# Mutational analysis of a minibinder against a MauE domain protein

The binder covered a largely hydrophobic, helical surface on a methylamine utilisation protein MauE domain-containing protein from Actinomycetes. A tryptophan lay near one end of this surface, aliphatic side chains and small alanine and glycine residues filled the middle, and a loop bearing histidine and arginine bordered the other end. All structures and effects described here came from structure prediction, and no binding was measured.

Target sequence: MTPSPLTRDVRALSGIFAISGALHLLKPEVYEPIMPSAVPAPRQVIWASGVAEILCAGGLLHPRTRRASGWASAALLLAVYPANVKMAADVRDSRRTGLKAAAFARLPLQLPMIRTALRAARG

Starting binder sequence: SMEEFMKFIIEVLKEFVKGVDIDDPKLKELIKKMEEAKEEFEKTGDEELPEEFMKLVVKFLGYLFKKLLEEENQ

Co-folded model of the target and the binder:
Amino acid sequence: MTPSPLTRDVRALSGIFAISGALHLLKPEVYEPIMPSAVPAPRQVIWASGVAEILCAGGLLHPRTRRASGWASAALLLAVYPANVKMAADVRDSRRTGLKAAAFARLPLQLPMIRTALRAARG
Amino acid sequence: SMEEFMKFIIEVLKEFVKGVDIDDPKLKELIKKMEEAKEEFEKTGDEELPEEFMKLVVKFLGYLFKKLLEEENQ
């Protein structure tokens, strides 16, 4: 079975996931206030998603795991999309320019990121 | 629960390492330390142990990512 190729967009997705995952693990307090109220144990969910994102980032870089990580990345992006929409809404009037820029840049990138993840999954 | 979370994280990290076929003593040591922190939390309920566990997870992931990048650059 031939591994799917490591293209530039797959490398970019890996980098985005690594950065986002590190933030989830190192700064969960940034994410806790914006978690939907229906989510139980929000810190544990933030930690778990951070681990998942970093593992997907690494798996996309490794030929043996790239296909599986592509599927996992697509599932993760779909699962977190509502929280990302809420975060952008919550910070749209924020004076914290870096946080606002990241939130709004992330939203239009979600669909290309899902498409990239699915391409890595299918080869 | 926190105990189930710790168990889940350890299992996921172990399966990932198996999947990428890396046999490294530091990764094994960090997993052992994570298991020890989980067991101590199960015995004591010390609320600092989940934070200690997560510090070990961060170390593990950082080292793992470094190893993955080194293999791709060879």

The 74-residue binder met the target with its first and third helices. From helix 1, F5, I9, L13 and F16 followed the target helix from Q44 to G59. From helix 3, M54, V58, L61, F65 and L68 formed a second row of contacts. Each variant was made from the running best and compared with it.

## V58T

Binder V58, in helix 3, rested against target L25 and L26 and was replaced by threonine, which has a similar shape but carries a hydroxyl in place of one methyl group. Predicted affinity increased, and V58T was carried forward. T58 only grazed the two leucines, so the contacts did not explain the gain.

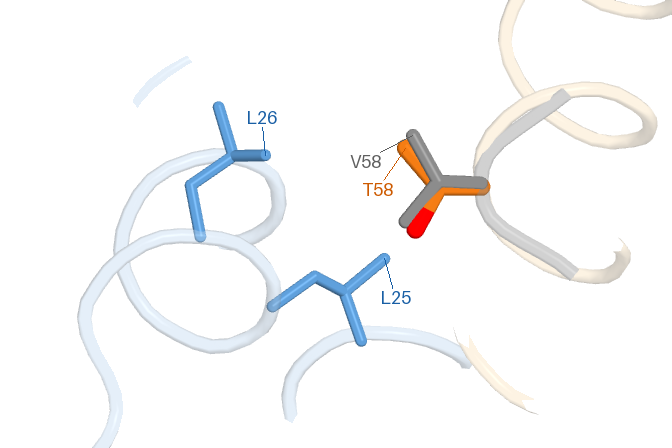
V58T beside target L25 and L26, with the old side chain in gray, the new one in orange and target residues in blue. Each close-up shows one of several predicted models, with close polar atoms joined by dashes; only those that persist from model to model count as bonds in the text.

## L13V/E71V

Valine replaced both binder L13, which lay against target L55, and binder E71, which formed a hydrogen bond with target H62. Predicted affinity was essentially unchanged, and neither mutation was kept. V13 had no consistent target contact, and V71 only brushed H62. Both original interactions therefore seemed dispensable, although opposing effects could have cancelled.

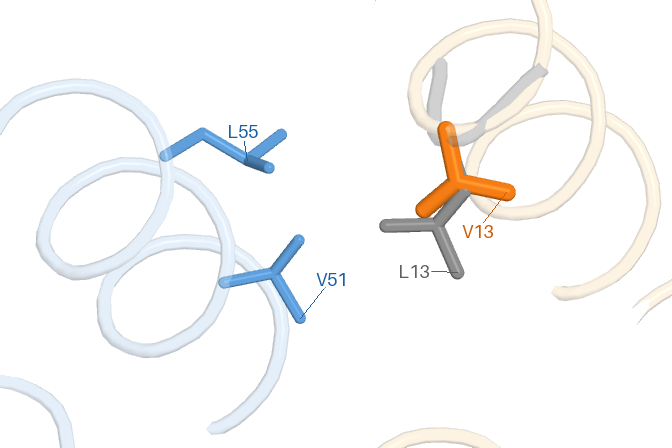
L13V with target V51 and L55.

## L13W/F65W

This variant placed tryptophan at binder L13, next to target L55, and at binder F65, whose ring lay over target A18, A57, G58 and L61. The result was a large predicted loss, and the variant was discarded. The binder could no longer be placed reliably on the target. An indole may have been too bulky at either site, but the two effects could not be separated.

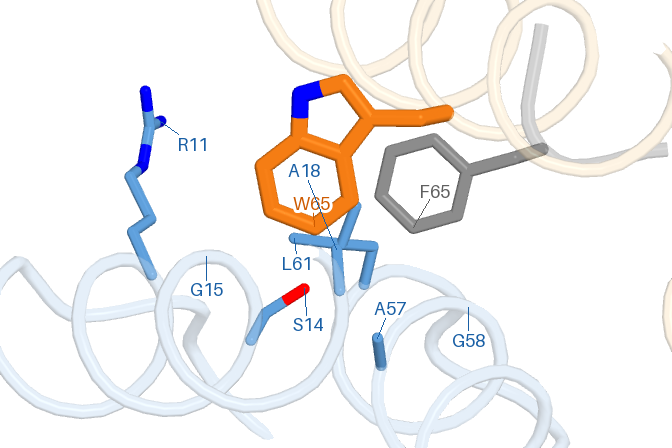
F65W among target R11, S14, G15, A18, A57, G58 and L61.

## V12P/L13I

In binder helix 1, V12 made slight contact with target L55 and became proline, while L13 made fuller contact with it and became isoleucine. Predicted affinity was higher, and both mutations joined the running best. P12 still only skimmed L55 and I13 had no persistent contact, but binder I9 now reached target A48, and binder F16 reached target G58. Proline tends to bend a helix, so a small adjustment of helix 1 may have seated these residues better. Neither mutation could be credited alone.

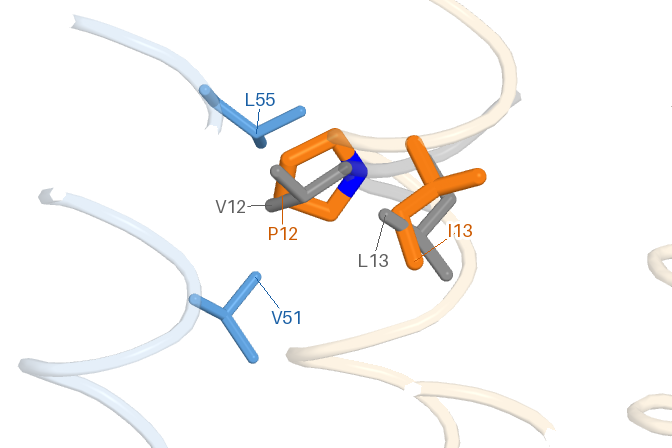
V12P/L13I near target V51 and L55.

## E4G/P50V

Binder E4 in helix 1 became glycine, and P50 in helix 3 became valine; neither had been in regular contact with the target. The pair gave a predicted gain and was retained. G4 remained away from the interface, whereas V50 settled against target W47. Additional hydrophobic cover for the indole was a plausible cause, as was a more regular helix without proline, though a contribution from E4G could not be excluded.

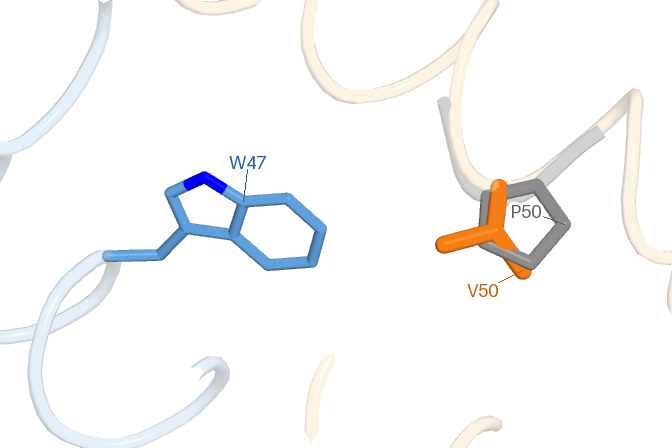
P50V next to target W47.

## F8M/F65S

Two binder phenylalanines were exchanged: F8, which lightly touched target A48, for methionine, and F65, which covered target A18, A57, G58 and L61, for serine. Predicted affinity decreased sharply, and the running best stood. M8 kept the light contact with A48, but S65 left the patch uncovered and only grazed target I54. Binder E72 also lost contact with target L6, while binder E71 gained a hydrogen bond to target H62. Removal of the F65 ring was the likelier cause, since a small polar side chain cannot fill the space above alanine and glycine residues.

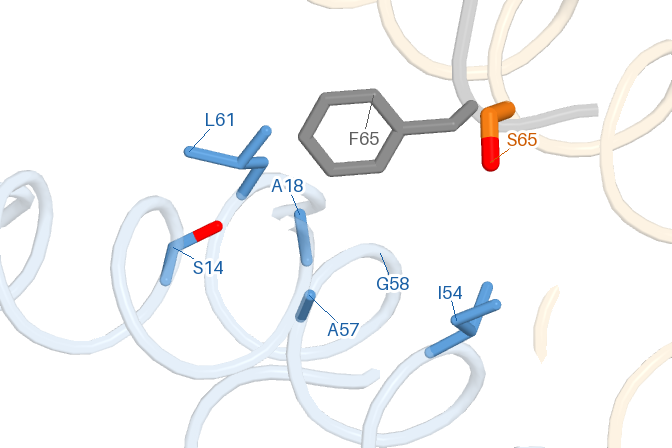
F65S with target S14, A18, I54, A57, G58 and L61.

## E47P

Proline was introduced at binder E47, an early residue of helix 3 with no lasting target contact. There was no appreciable change in predicted affinity, and the mutation was not adopted. P47 also stayed clear of the target. Proline is often tolerated in the first turn of a helix, which may account for the result.

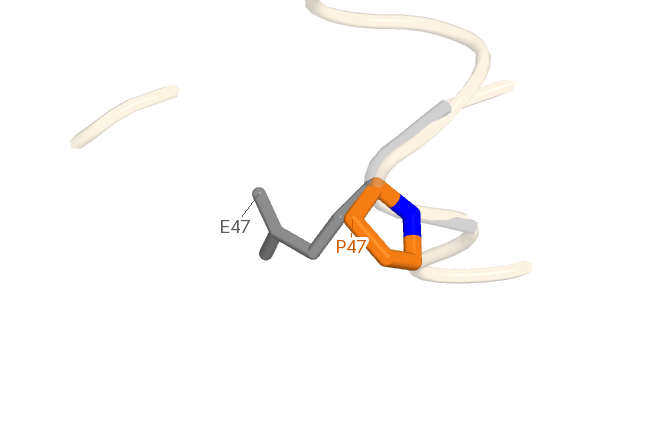
E47P, with no target residue near enough to be drawn.

## I9M/V57E

Binder I9, which sat against target A48 and V51, became methionine, and binder V57, in marginal contact with V51, became glutamate. Predicted affinity was much lower, so the pair was set aside. No dependable binding orientation emerged. A carboxylate near the nonpolar centre of the interface would probably be costly to bury, although the more flexible methionine may also have contributed.

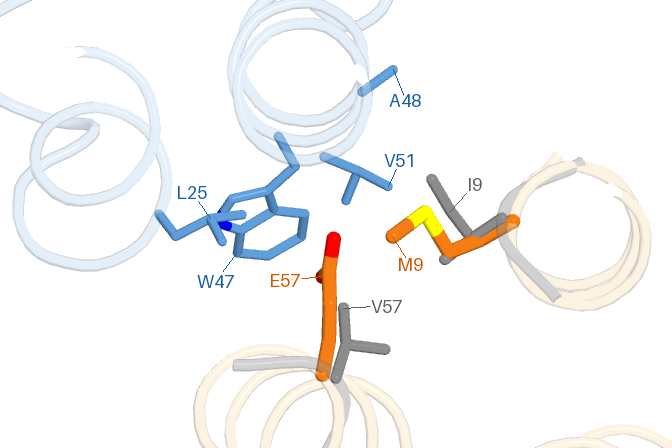
I9M/V57E laid onto the earlier design's pose, with target L25, W47, A48 and V51.

## I13E/E72D

In the running best, binder I13 lightly touched target L55, while binder E72 lay against target L6 and formed a salt bridge with target R11. They were changed to glutamate and aspartate, respectively. A large predicted loss followed, and neither mutation was retained. The modelled complex was too uncertain for contacts to be assigned. Charge in the hydrophobic row of helix 1 was a likely cause, but the shortening of residue 72 was not tested separately.

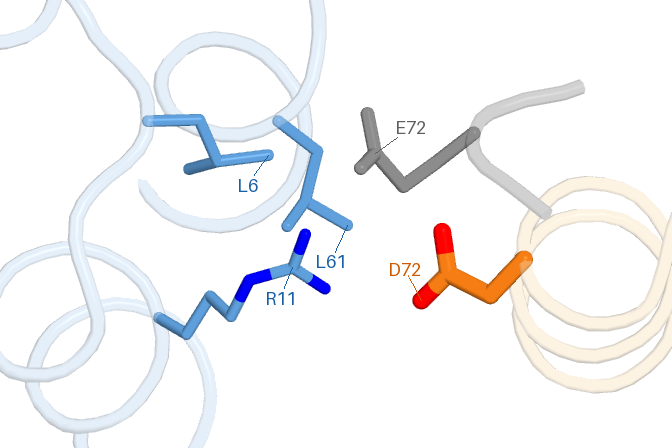
E72D, with the variant superimposed on the earlier design's pose, near target L6, R11 and L61.

## M54Y/L61V

Tyrosine replaced binder M54, a neighbour of target W47, and valine replaced binder L61, which spanned target V51, I54 and L55. Predicted affinity decreased greatly, leaving the running best in place. The variant had no well-defined position on the target. Valine may have been too short to bridge the three aliphatic residues, or tyrosine too large and rigid to fit beside W47.

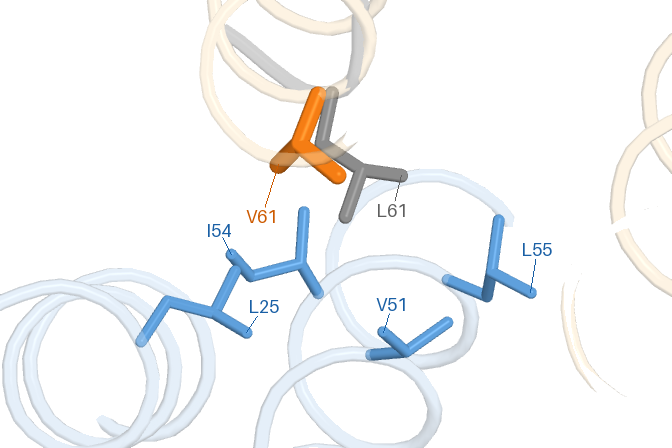
L61V, with the variant placed in the earlier design's pose, beside target L25, V51, I54 and L55.

## L69F

Binder L69, late in helix 3, contacted target L61 and was enlarged to phenylalanine. Predicted affinity stayed about level, and leucine was kept. F69 met the same target residue and found no new partner, suggesting that this site had room for a ring but little use for one.

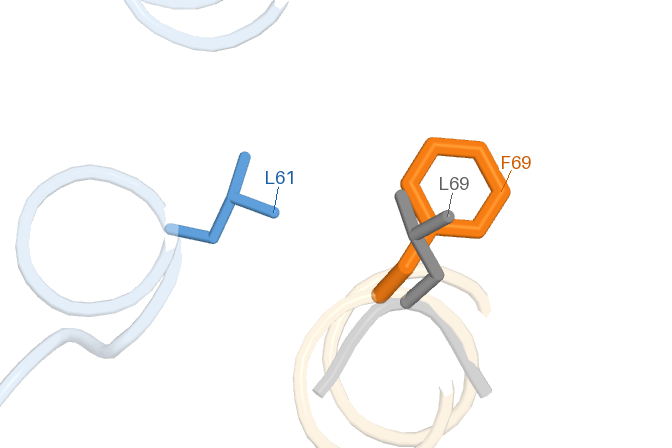
L69F beside target L61.

## I9R

The binder isoleucine lying against target A48 and V51, I9, was mutated to arginine. This single mutation made predicted affinity far lower and was rejected. No reliable arrangement of the two chains was obtained. Alanine and valine offer no partner for a guanidinium group, so the long, charged side chain probably could not be accommodated against them.

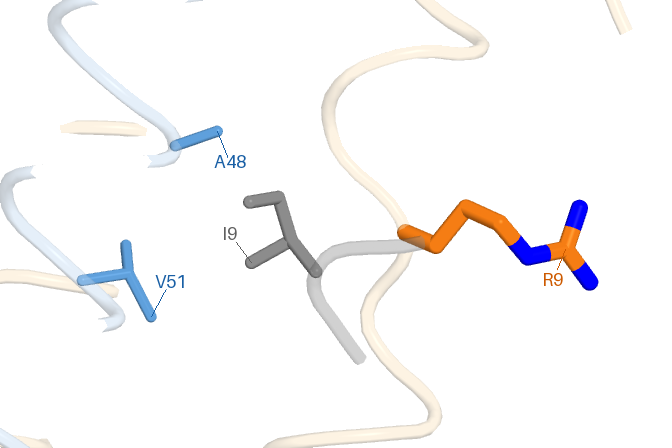
I9R with target A48 and V51.

## D21G

Binder D21, in the loop after helix 1, formed a salt bridge with target R64 and was replaced by glycine. Predicted affinity decreased, and aspartate remained in the running best. G21 made no sustained contact with the target. The missing charge pair was the simplest explanation, although glycine may also have loosened the loop.

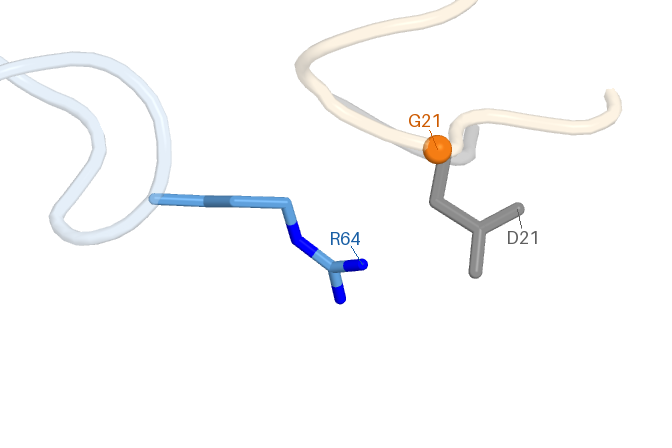
D21G near target R64.

## I31M/E72A

Binder I31, in helix 2 and away from the interface, became methionine. Binder E72, which contacted target L6 and paired with target R11, became alanine. Together they produced a predicted gain and were carried forward. M31 remained out of contact, while A72 formed a backbone hydrogen bond with R11. Binder N73 also gained a hydrogen bond to R11, and binder I13 now rested on target V51. The end of helix 3 may have shifted enough for these interactions to outweigh the lost salt bridge, though M31 could also have altered packing within the binder.

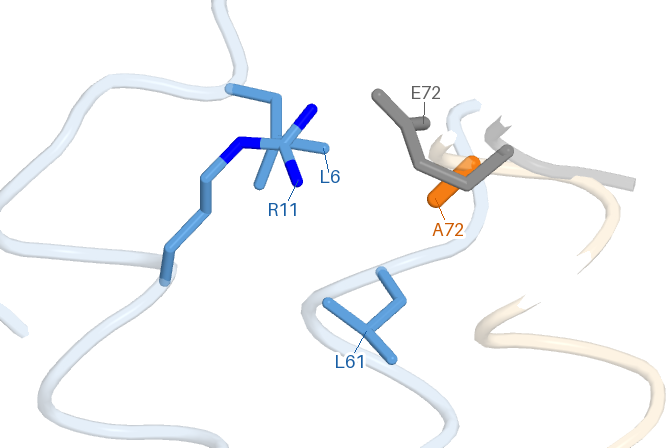
E72A with target L6, R11 and L61.

## I9L/G19I

Leucine replaced binder I9, against target A48 and V51, and isoleucine replaced binder G19, which just reached target R64 and T65. Predicted affinity was much the same, and the variant was not taken further. L9 preserved the contacts with A48 and V51. I19 made a backbone hydrogen bond to R64 and lay against T65, while binder F16 gained contact with T65 and binder T58 with target L25. Leucine appeared to be an adequate substitute at position 9, but it was unclear why the added contacts brought no benefit.

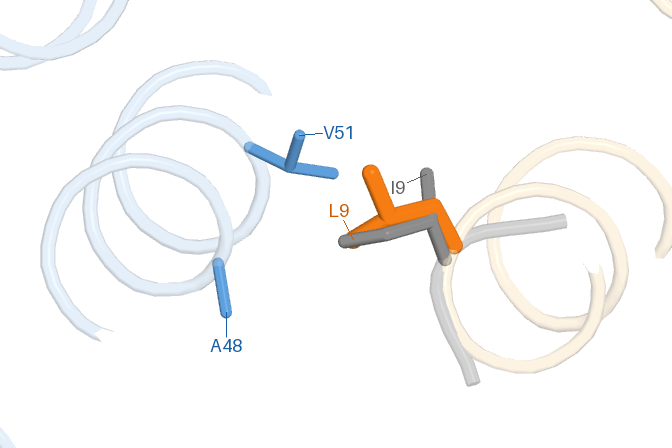
I9L next to target A48 and V51.

## E11D/F65Y

Binder E11, which had no stable target contact, was shortened to aspartate, and binder F65, over target A18, A57, G58 and L61, became tyrosine. Neither a predicted gain nor a loss was evident, so the running best was unchanged. D11 stayed off the target. Y65 retained the contacts of the phenylalanine ring and added a hydrogen bond to target S14, which may only have repaid the cost of removing water from the hydroxyl.

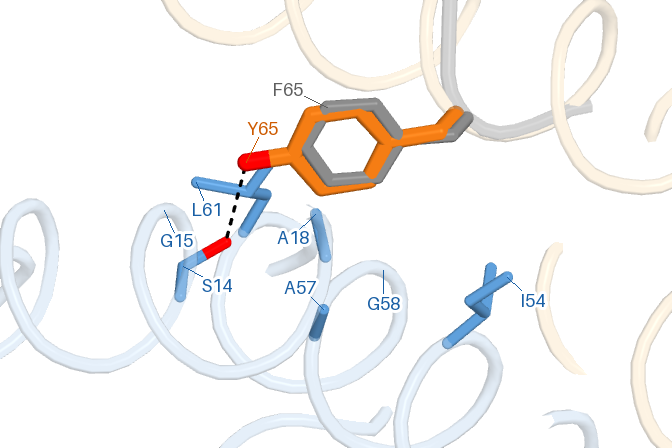
F65Y among target S14, G15, A18, I54, A57, G58 and L61.

## The resulting design

The best design overall carried E4G/V12P/L13I/I31M/P50V/V58T/E72A. Its predicted affinity was far higher than that of the starting binder, and its interface was modelled with confidence.

Final binder sequence: SMEGFMKFIIEPIKEFVKGVDIDDPKLKELMKKMEEAKEEFEKTGDEELVEEFMKLVTKFLGYLFKKLLEEANQ

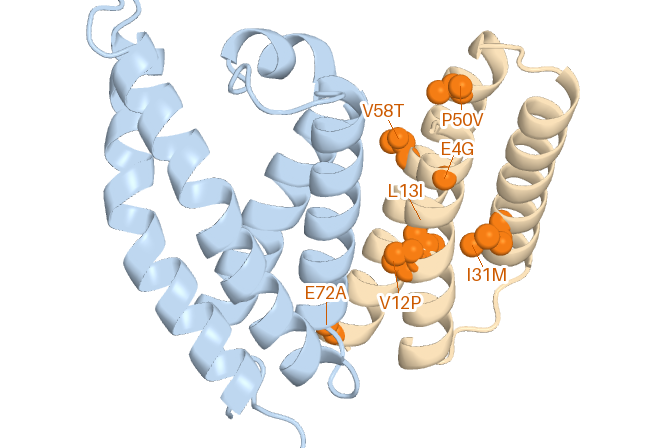
The whole final complex, with the target in pale blue, the binder in pale orange and side chains that differ from the start as orange spheres.

## What the predictions favored

The predictions favored two hydrophobic rows along the target's helical surface. In binder helix 1, F5, I9, I13 and F16 covered the stretch from target Q44 to G59. Position 9 accepted isoleucine or leucine, and position 13 accepted leucine, valine or isoleucine. In binder helix 3, V50 and M54 flanked target W47, T58 met target L26, and L61 spanned target V51, I54 and L55. Position 65 was best served by phenylalanine or tyrosine over the small target residues A18, A57 and G58.

Polar interactions were favored at the margins. Aspartate at binder position 21, near target R64, was preferred to glycine, although that salt bridge was not evident in the final model. Target R11 was engaged by hydrogen bonds from binder A72 and N73, with no acidic side chain needed at position 72.

The clearest thing to avoid was arginine at binder position 9. Large predicted losses also accompanied glutamate at 13 or 57, serine at 65, tryptophan at 13 and 65, and M54Y/L61V, though each of these mutations was seen only as part of a pair. Overall, the predictions favored uncharged, closely fitting side chains at the centre of the interface, with charge confined to its rim.